# Minibinder mutations against a bacterial pseudouridine synthase domain protein

The target was a bacterial pseudouridine synthase RsuA/RluA-like domain-containing protein.

Target sequence: MFALLFENNDFIVVCKPISLSVHCDDQVAGFAALLSQQLQAKLYVVHRLDKVTSGLMIFAKSSKVAAEFGALFEGHSIAKYYLALSDNKPRKKQGTVKGDMQKSRRSSWKLLKSTNNPAVSRFVSVSAGSGRRLFLLKPETGKTHQLRVALKSIGSAIIGDPIYAALKAAGEPAIVADRCYLHAWQLSFNFANKEYNFRCDPNQGDLFLAPQFLALLEPWADPGSLKWSRA

Starting minibinder: SPAEILAELQREVDRFFARAARDPGLSPLQRRQMETQRQYAEMELALLRYLAPRDPDFRRNAREFRRQFRRQYRAIRRSR

A model of the two together, with the target as the first chain:
Amino acid sequence: MFALLFENNDFIVVCKPISLSVHCDDQVAGFAALLSQQLQAKLYVVHRLDKVTSGLMIFAKSSKVAAEFGALFEGHSIAKYYLALSDNKPRKKQGTVKGDMQKSRRSSWKLLKSTNNPAVSRFVSVSAGSGRRLFLLKPETGKTHQLRVALKSIGSAIIGDPIYAALKAAGEPAIVADRCYLHAWQLSFNFANKEYNFRCDPNQGDLFLAPQFLALLEPWADPGSLKWSRA
Amino acid sequence: SPAEILAELQREVDRFFARAARDPGLSPLQRRQMETQRQYAEMELALLRYLAPRDPDFRRNAREFRRQFRRQYRAIRRSR
């Protein structure tokens, strides 16, 4: 039995675990199918997380509702907040990463200086001790690998990222990490004239399970109230 | 066979979390964390079963599942 954070007649919200054992492309479809069986209802994918990313996901219960969520995502009407950990000092501790994205080798993506249809990610950060830094990320767009590439671009590749952290040392992978430390933490949006706010704290990975980790989140409990940089 | 591997994994998951459920030394926080990890392990097993007929890497994925759930289980126990 899967634990739901929320269910009504229109949609559900779940907290997706990381999946290191299933190929990325099959995971979302498999997850939706299993949830559909549990709920005895057809579920529609309205957005995606990378398989290495844990956290909040929305599924629609009809094609009409799926189209409504599609419009909300396209119109940037859903506030999304992610947590990430890095063990490298960033070139800047807060701000905006903006640029077009281009597919590159080995299923990777790179950030361009051009801004024709840019990925836009805002962020703040704090020290997490022991040479680590915790980022709160607010993506405006939802491009493939957007946040992973954004943090790499400022010198703070995400701990355990199998693509972007693997080249941190010359030829030495970051395989020692037990997960990619990227988590979809909070979602906020209006749907059918009602406000929704969801939170799922990370609960997988040694660094997220550390006793002092949850205390780092207290200043960010209401991330919509923070002063975010301009694009 | 995939069916035999999945049955073995299910028994191991059941054994680990049954032991945790009976451990009087776990804090309330550790108990909540164990229940969450149990649900995630069940979810991942269901994914492996669903995808097994089409997964050429099934054995590798099954080994990685075992490694991952054991690591999370131990991490929770060490967090006291």

All structures and outcomes here were predicted by a model, and none was measured in an experiment.

## Binder helix 3 and the target's N-terminus

Q72→N, in the binder's helix 3, scored level with the starting design, which was the first baseline. The shorter amide kept both the contact with target Q204 and the hydrogen bond to the backbone of G205, and also touched L209. Either amide seemed able to do this job, and Q72 was retained.

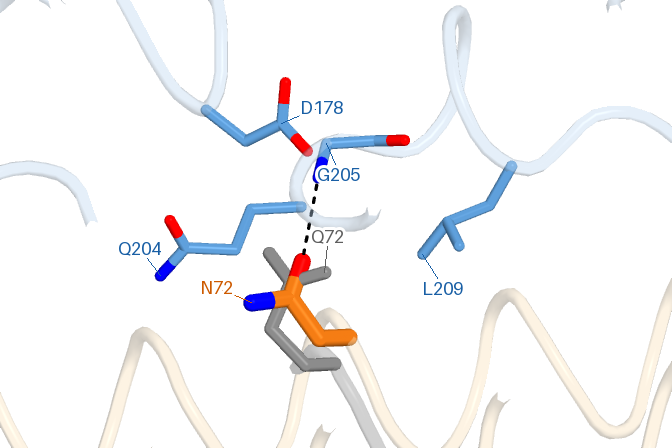
Q72→N beside target D178, Q204, G205 and L209, with the old side chain gray, the new one orange and target residues blue. Throughout, dashed lines are the polar contacts of just the one model drawn; a bond that most other predictions lack is treated as absent in the text.

With Q39→S in helix 2, the design scored much like the baseline. Glutamine had only grazed target M1 and A3, and serine made similarly faint contact with M1, F2 and A3. There was probably little to lose by shortening it.

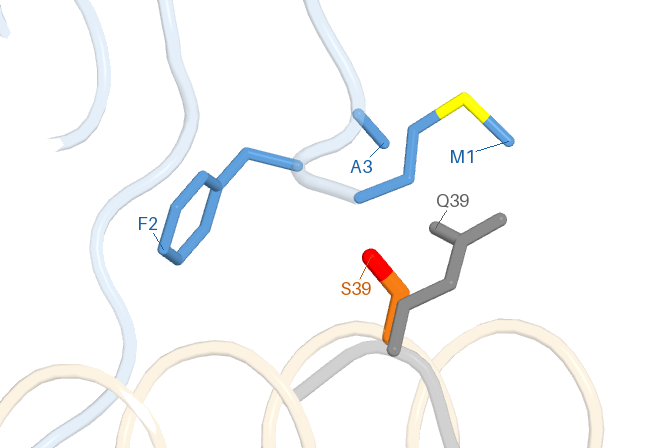
Q39→S near target M1, F2 and A3.

E64→L in helix 3 made no real difference to predicted binding. Glutamate had rested against target L20, whereas leucine hardly reached it. A nonpolar side chain may offer little when it cannot sit close to its neighbor.

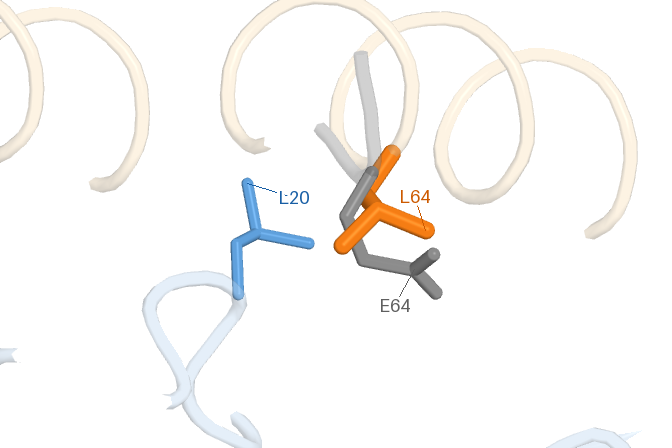
E64→L next to target L20.

## Around the target's F31, S21 and P211

M43→R in helix 2 was expected to give a weaker binder than the baseline. Methionine had lain against target F2, P17 and F31, and with arginine the model could not place the binder reliably. A charge is probably costly in such a hydrophobic patch.

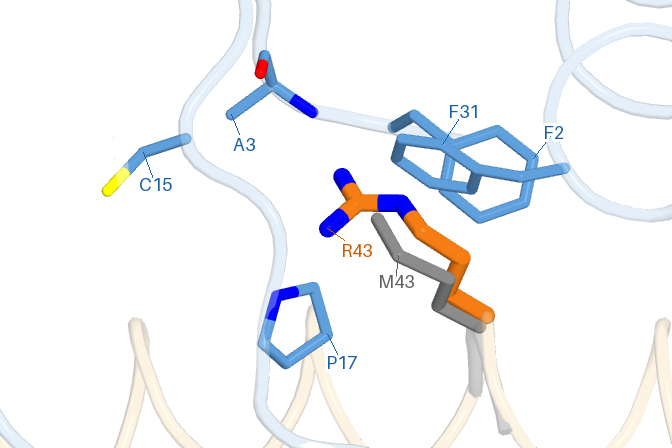
M43→R, laid onto the earlier design's pose, with target F2, A3, C15, P17 and F31.

N61→I in helix 3 scored below the baseline. Asparagine had touched target S21 and hydrogen-bonded to its backbone, a bond that an isoleucine side chain cannot make. Its loss may have mattered, although the new complex was too uncertain to interpret.

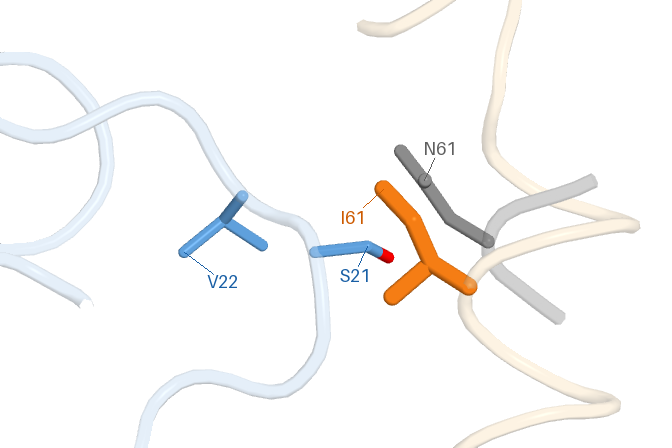
N61→I near target S21 and V22.

For N61→H, the prediction was a weaker binder. Histidine can form hydrogen bonds, but its ring is bulkier than asparagine's amide and holds its polar atoms in different places. The binding arrangement was unresolved, so a poor fit at target S21 was only an inference.

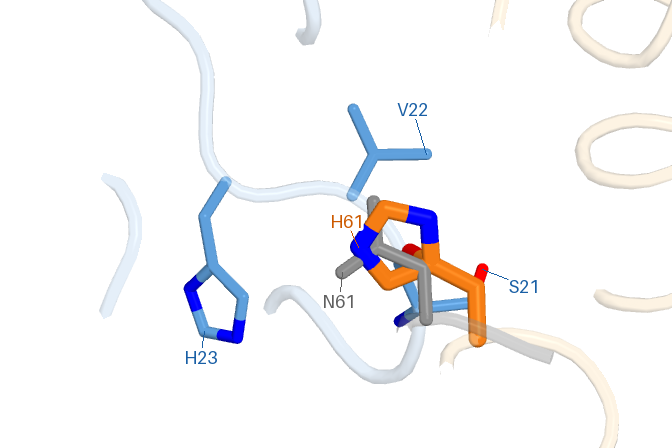
N61→H with target S21, V22 and H23.

The M43→T design scored below the baseline, and no dependable complex emerged. Threonine is short, branched and partly polar, so it probably could not replace methionine's reach across target F2, P17 and F31.

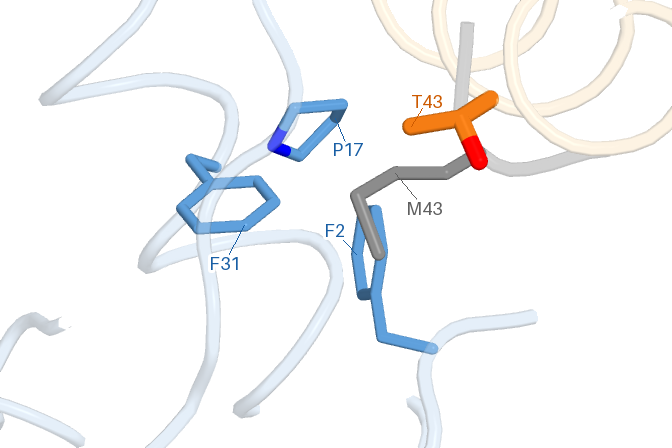
M43→T facing target F2, P17 and F31.

S79→V, in the binder's C-terminal loop, scored on a par with the baseline. Serine had brushed target L209 and P211, and valine settled against P211. Nonpolar contact suits a proline ring, but this one brought no clear benefit and was not kept.

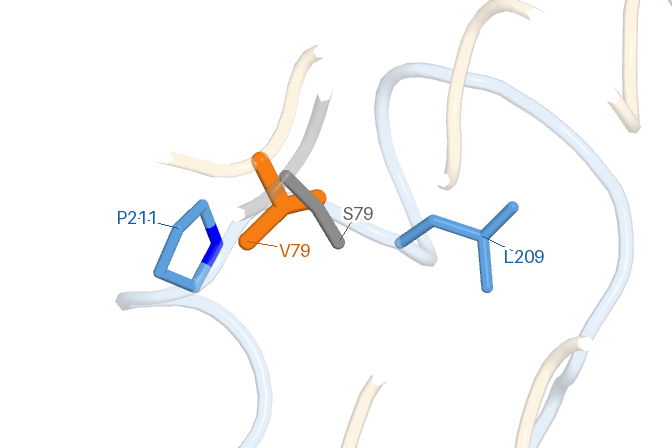
S79→V beside target L209 and P211.

N61→Y was expected to bind more weakly than the baseline, and its placement on the target was uncertain. Isoleucine, histidine and tyrosine had all fared worse despite their different chemistry. This suggested that the site beside target S21 preferred a compact polar amide, at least in the starting design.

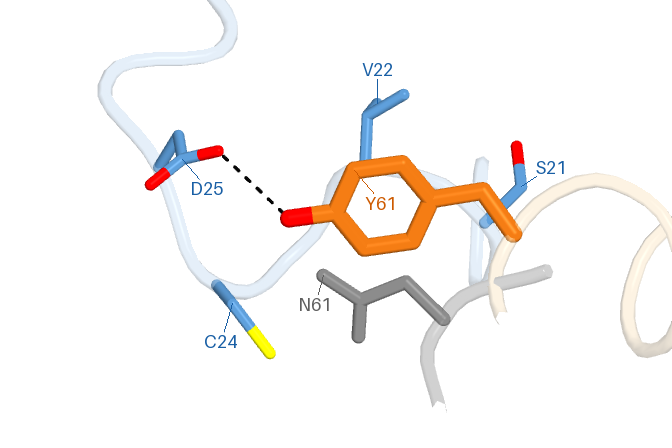
N61→Y among target S21, V22, C24 and D25.

## Binder helix 2, from target N203 to L34

Q37→T scored far above the baseline and replaced it. Glutamine had hydrogen-bonded to the backbone of target N203, and threonine also formed a hydrogen bond with that residue. Elsewhere, binder M43 gained contact with target L34 and lost P17, while binder S79 came against P211. A short, less flexible hydroxyl side chain may have let the helix sit better, though the contacts did not fully explain so large a gain.

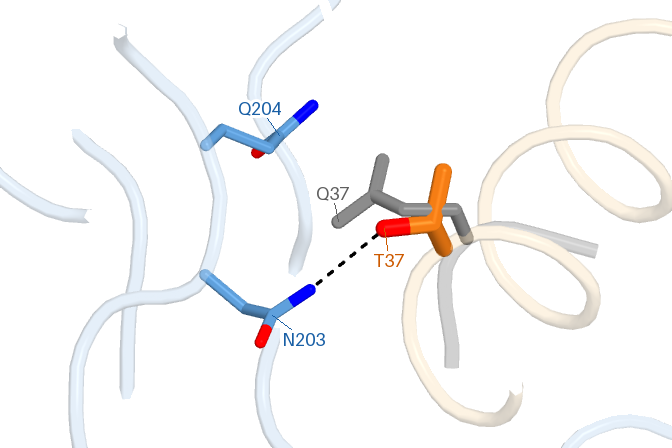
Q37→T at target N203 and Q204.

M43→F was expected to be a much weaker binder than the new baseline. The ring kept methionine's contacts with target F2, F31 and L34 and added L35, so the contacts alone did not explain the drop. Taken with arginine and threonine, the result suggested that this patch needed a side chain that was flexible as well as long and nonpolar.

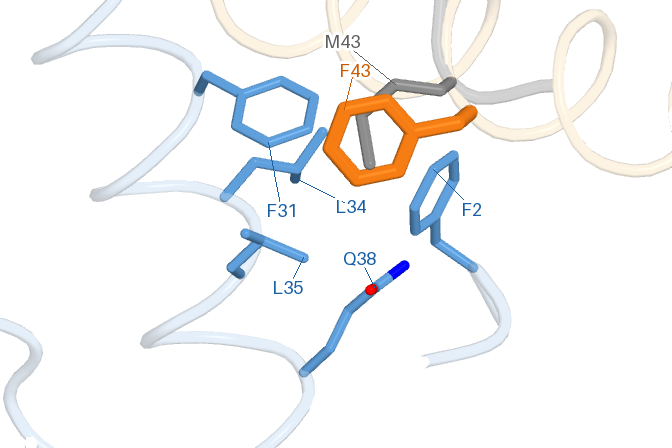
M43→F with target F2, F31, L34, L35 and Q38.

With T36→N, the design scored far below the baseline. Asparagine still touched target N203, as threonine had, but the hydrogen bonds to N203 from binder T37 and from the backbone of binder Q33 disappeared. The larger amide probably disturbed the geometry those neighbors relied on.

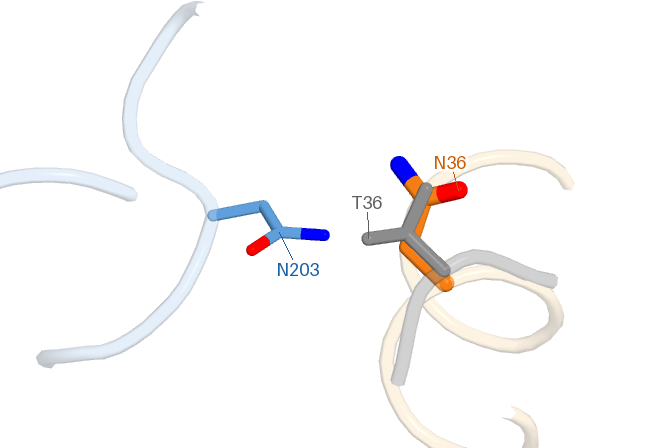
T36→N beside target N203.

The prediction for Q39→F was a far weaker binder. Glutamine had made only marginal contact with target F2 and A3, yet with phenylalanine the model found no convincing complex. Since serine had been tolerated in the starting design, there may have been too little room here for a rigid ring.

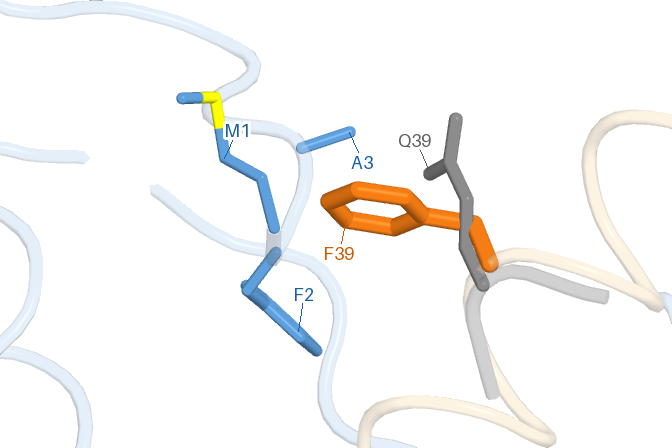
Q39→F near target M1, F2 and A3.

E44→L scored above the baseline and was carried forward along with T37. Glutamate had touched and hydrogen-bonded to target S19, whereas leucine nestled against P17 and L20. Nonpolar contact with this loop plausibly outweighed the lost bond, and it also avoided holding a charge at the interface.

The surrounding contacts shifted too. Binder Q39, M43 and L47 gained contact with target A3, P17 and F31, respectively. Binder Y40 lost target F2, and binder M43 and A46 drew away from L34.

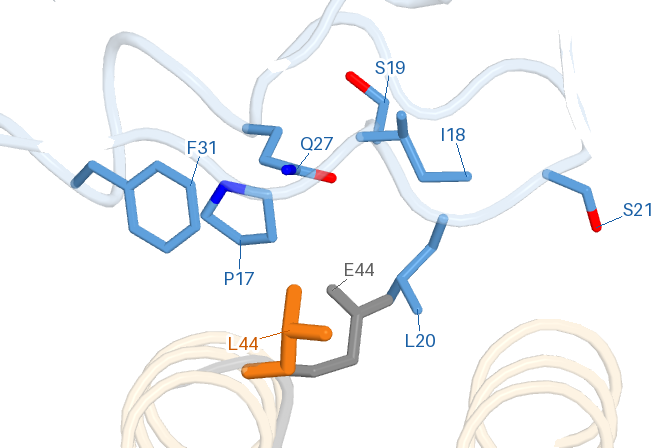
E44→L with target P17, I18, S19, L20, S21, Q27 and F31.

L47→N scored far below the updated baseline. Leucine had fitted against target Q27, G30, F31 and L34, a largely nonpolar stretch of helix, and the asparagine design could not be positioned with confidence. An amide there would probably give up water without finding good hydrogen-bond partners.

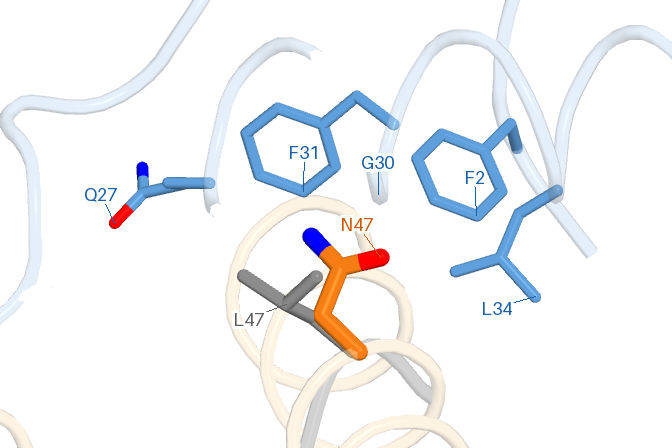
L47→N, laid onto the earlier design's pose, with target F2, Q27, G30, F31 and L34.

A46→V was expected to make a weaker binder. Alanine had only skimmed target F2 and L34, while valine pressed against both. The extra contact did not help, perhaps because the branched side chain crowded the site or suited the helix less well than alanine.

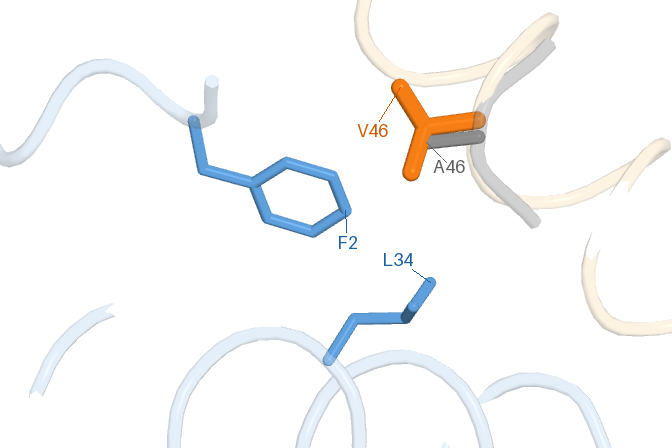
A46→V next to target F2 and L34.

## At the target's L20 and N203

The F65→Y design, mutated in helix 3, scored about even with the baseline. Both rings lay against target L20, and binder L47 also picked up a contact with it. The added hydroxyl appeared to matter little, and F65 stayed.

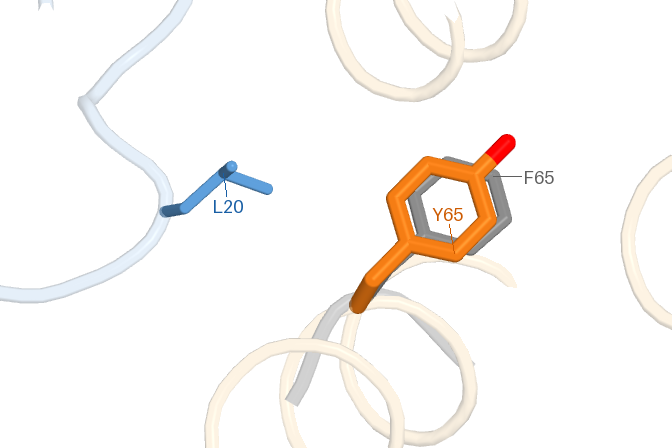
F65→Y against target L20.

T36→S in helix 2 scored below the baseline. Serine remained in contact with target N203. Binder R60 newly touched target H23 and binder Q72 bonded to the N203 backbone, but binder L29 lost its contact with target L214. As both serine and asparagine fared worse, threonine's branched shape and methyl group probably helped to seat this part of the helix.

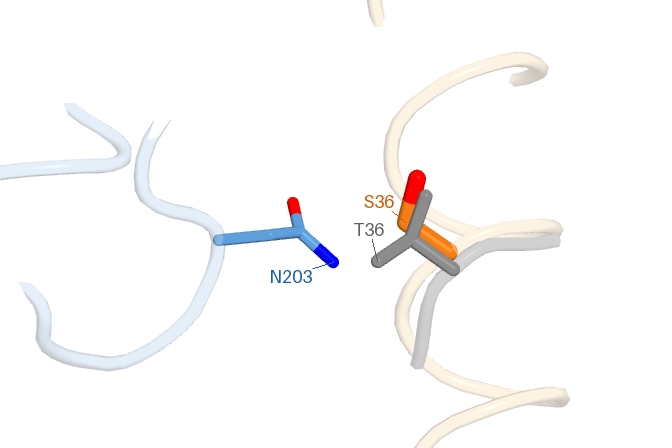
T36→S beside target N203.

## The assembled interface

The best design overall carried Q37→T + E44→L. It was expected to be a far stronger binder than the starting design, and its interface was predicted with confidence.

Final minibinder: SPAEILAELQREVDRFFARAARDPGLSPLQRRQMETTRQYAEMLLALLRYLAPRDPDFRRNAREFRRQFRRQYRAIRRSR

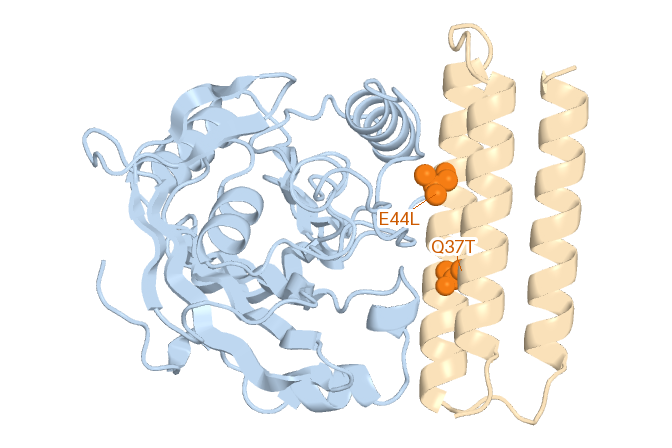
The whole final complex, with the target pale blue, the binder pale orange and the side chains that differ from the start as orange spheres.

At target N203, the predictions favored threonine at binder positions 36 and 37, the first for close contact and the second for a hydrogen bond. The backbone of binder Q33 also bonded to N203.

Across target F2, P17, L20, F31 and L34, they favored aliphatic side chains: a flexible methionine at binder position 43 and leucines at 44 and 47. Binder Y40, L48 and Y50 extended this surface, and binder R71 formed salt bridges with target D178 and D206, but none of these was varied.

Binder position 61 did best as asparagine, although it was varied only in the starting design and lay against target L20 in the final one. The mutations tried at binder positions 64, 65, 72 and 79 were tolerated without gain.

The predictions argued against charged or polar residues at binder position 43, an amide at 47, aromatic rings at 39, 43 or 61, and valine in place of alanine at 46. On this target, they appeared to favor a well-fitting side chain over one that simply touched more of the surface.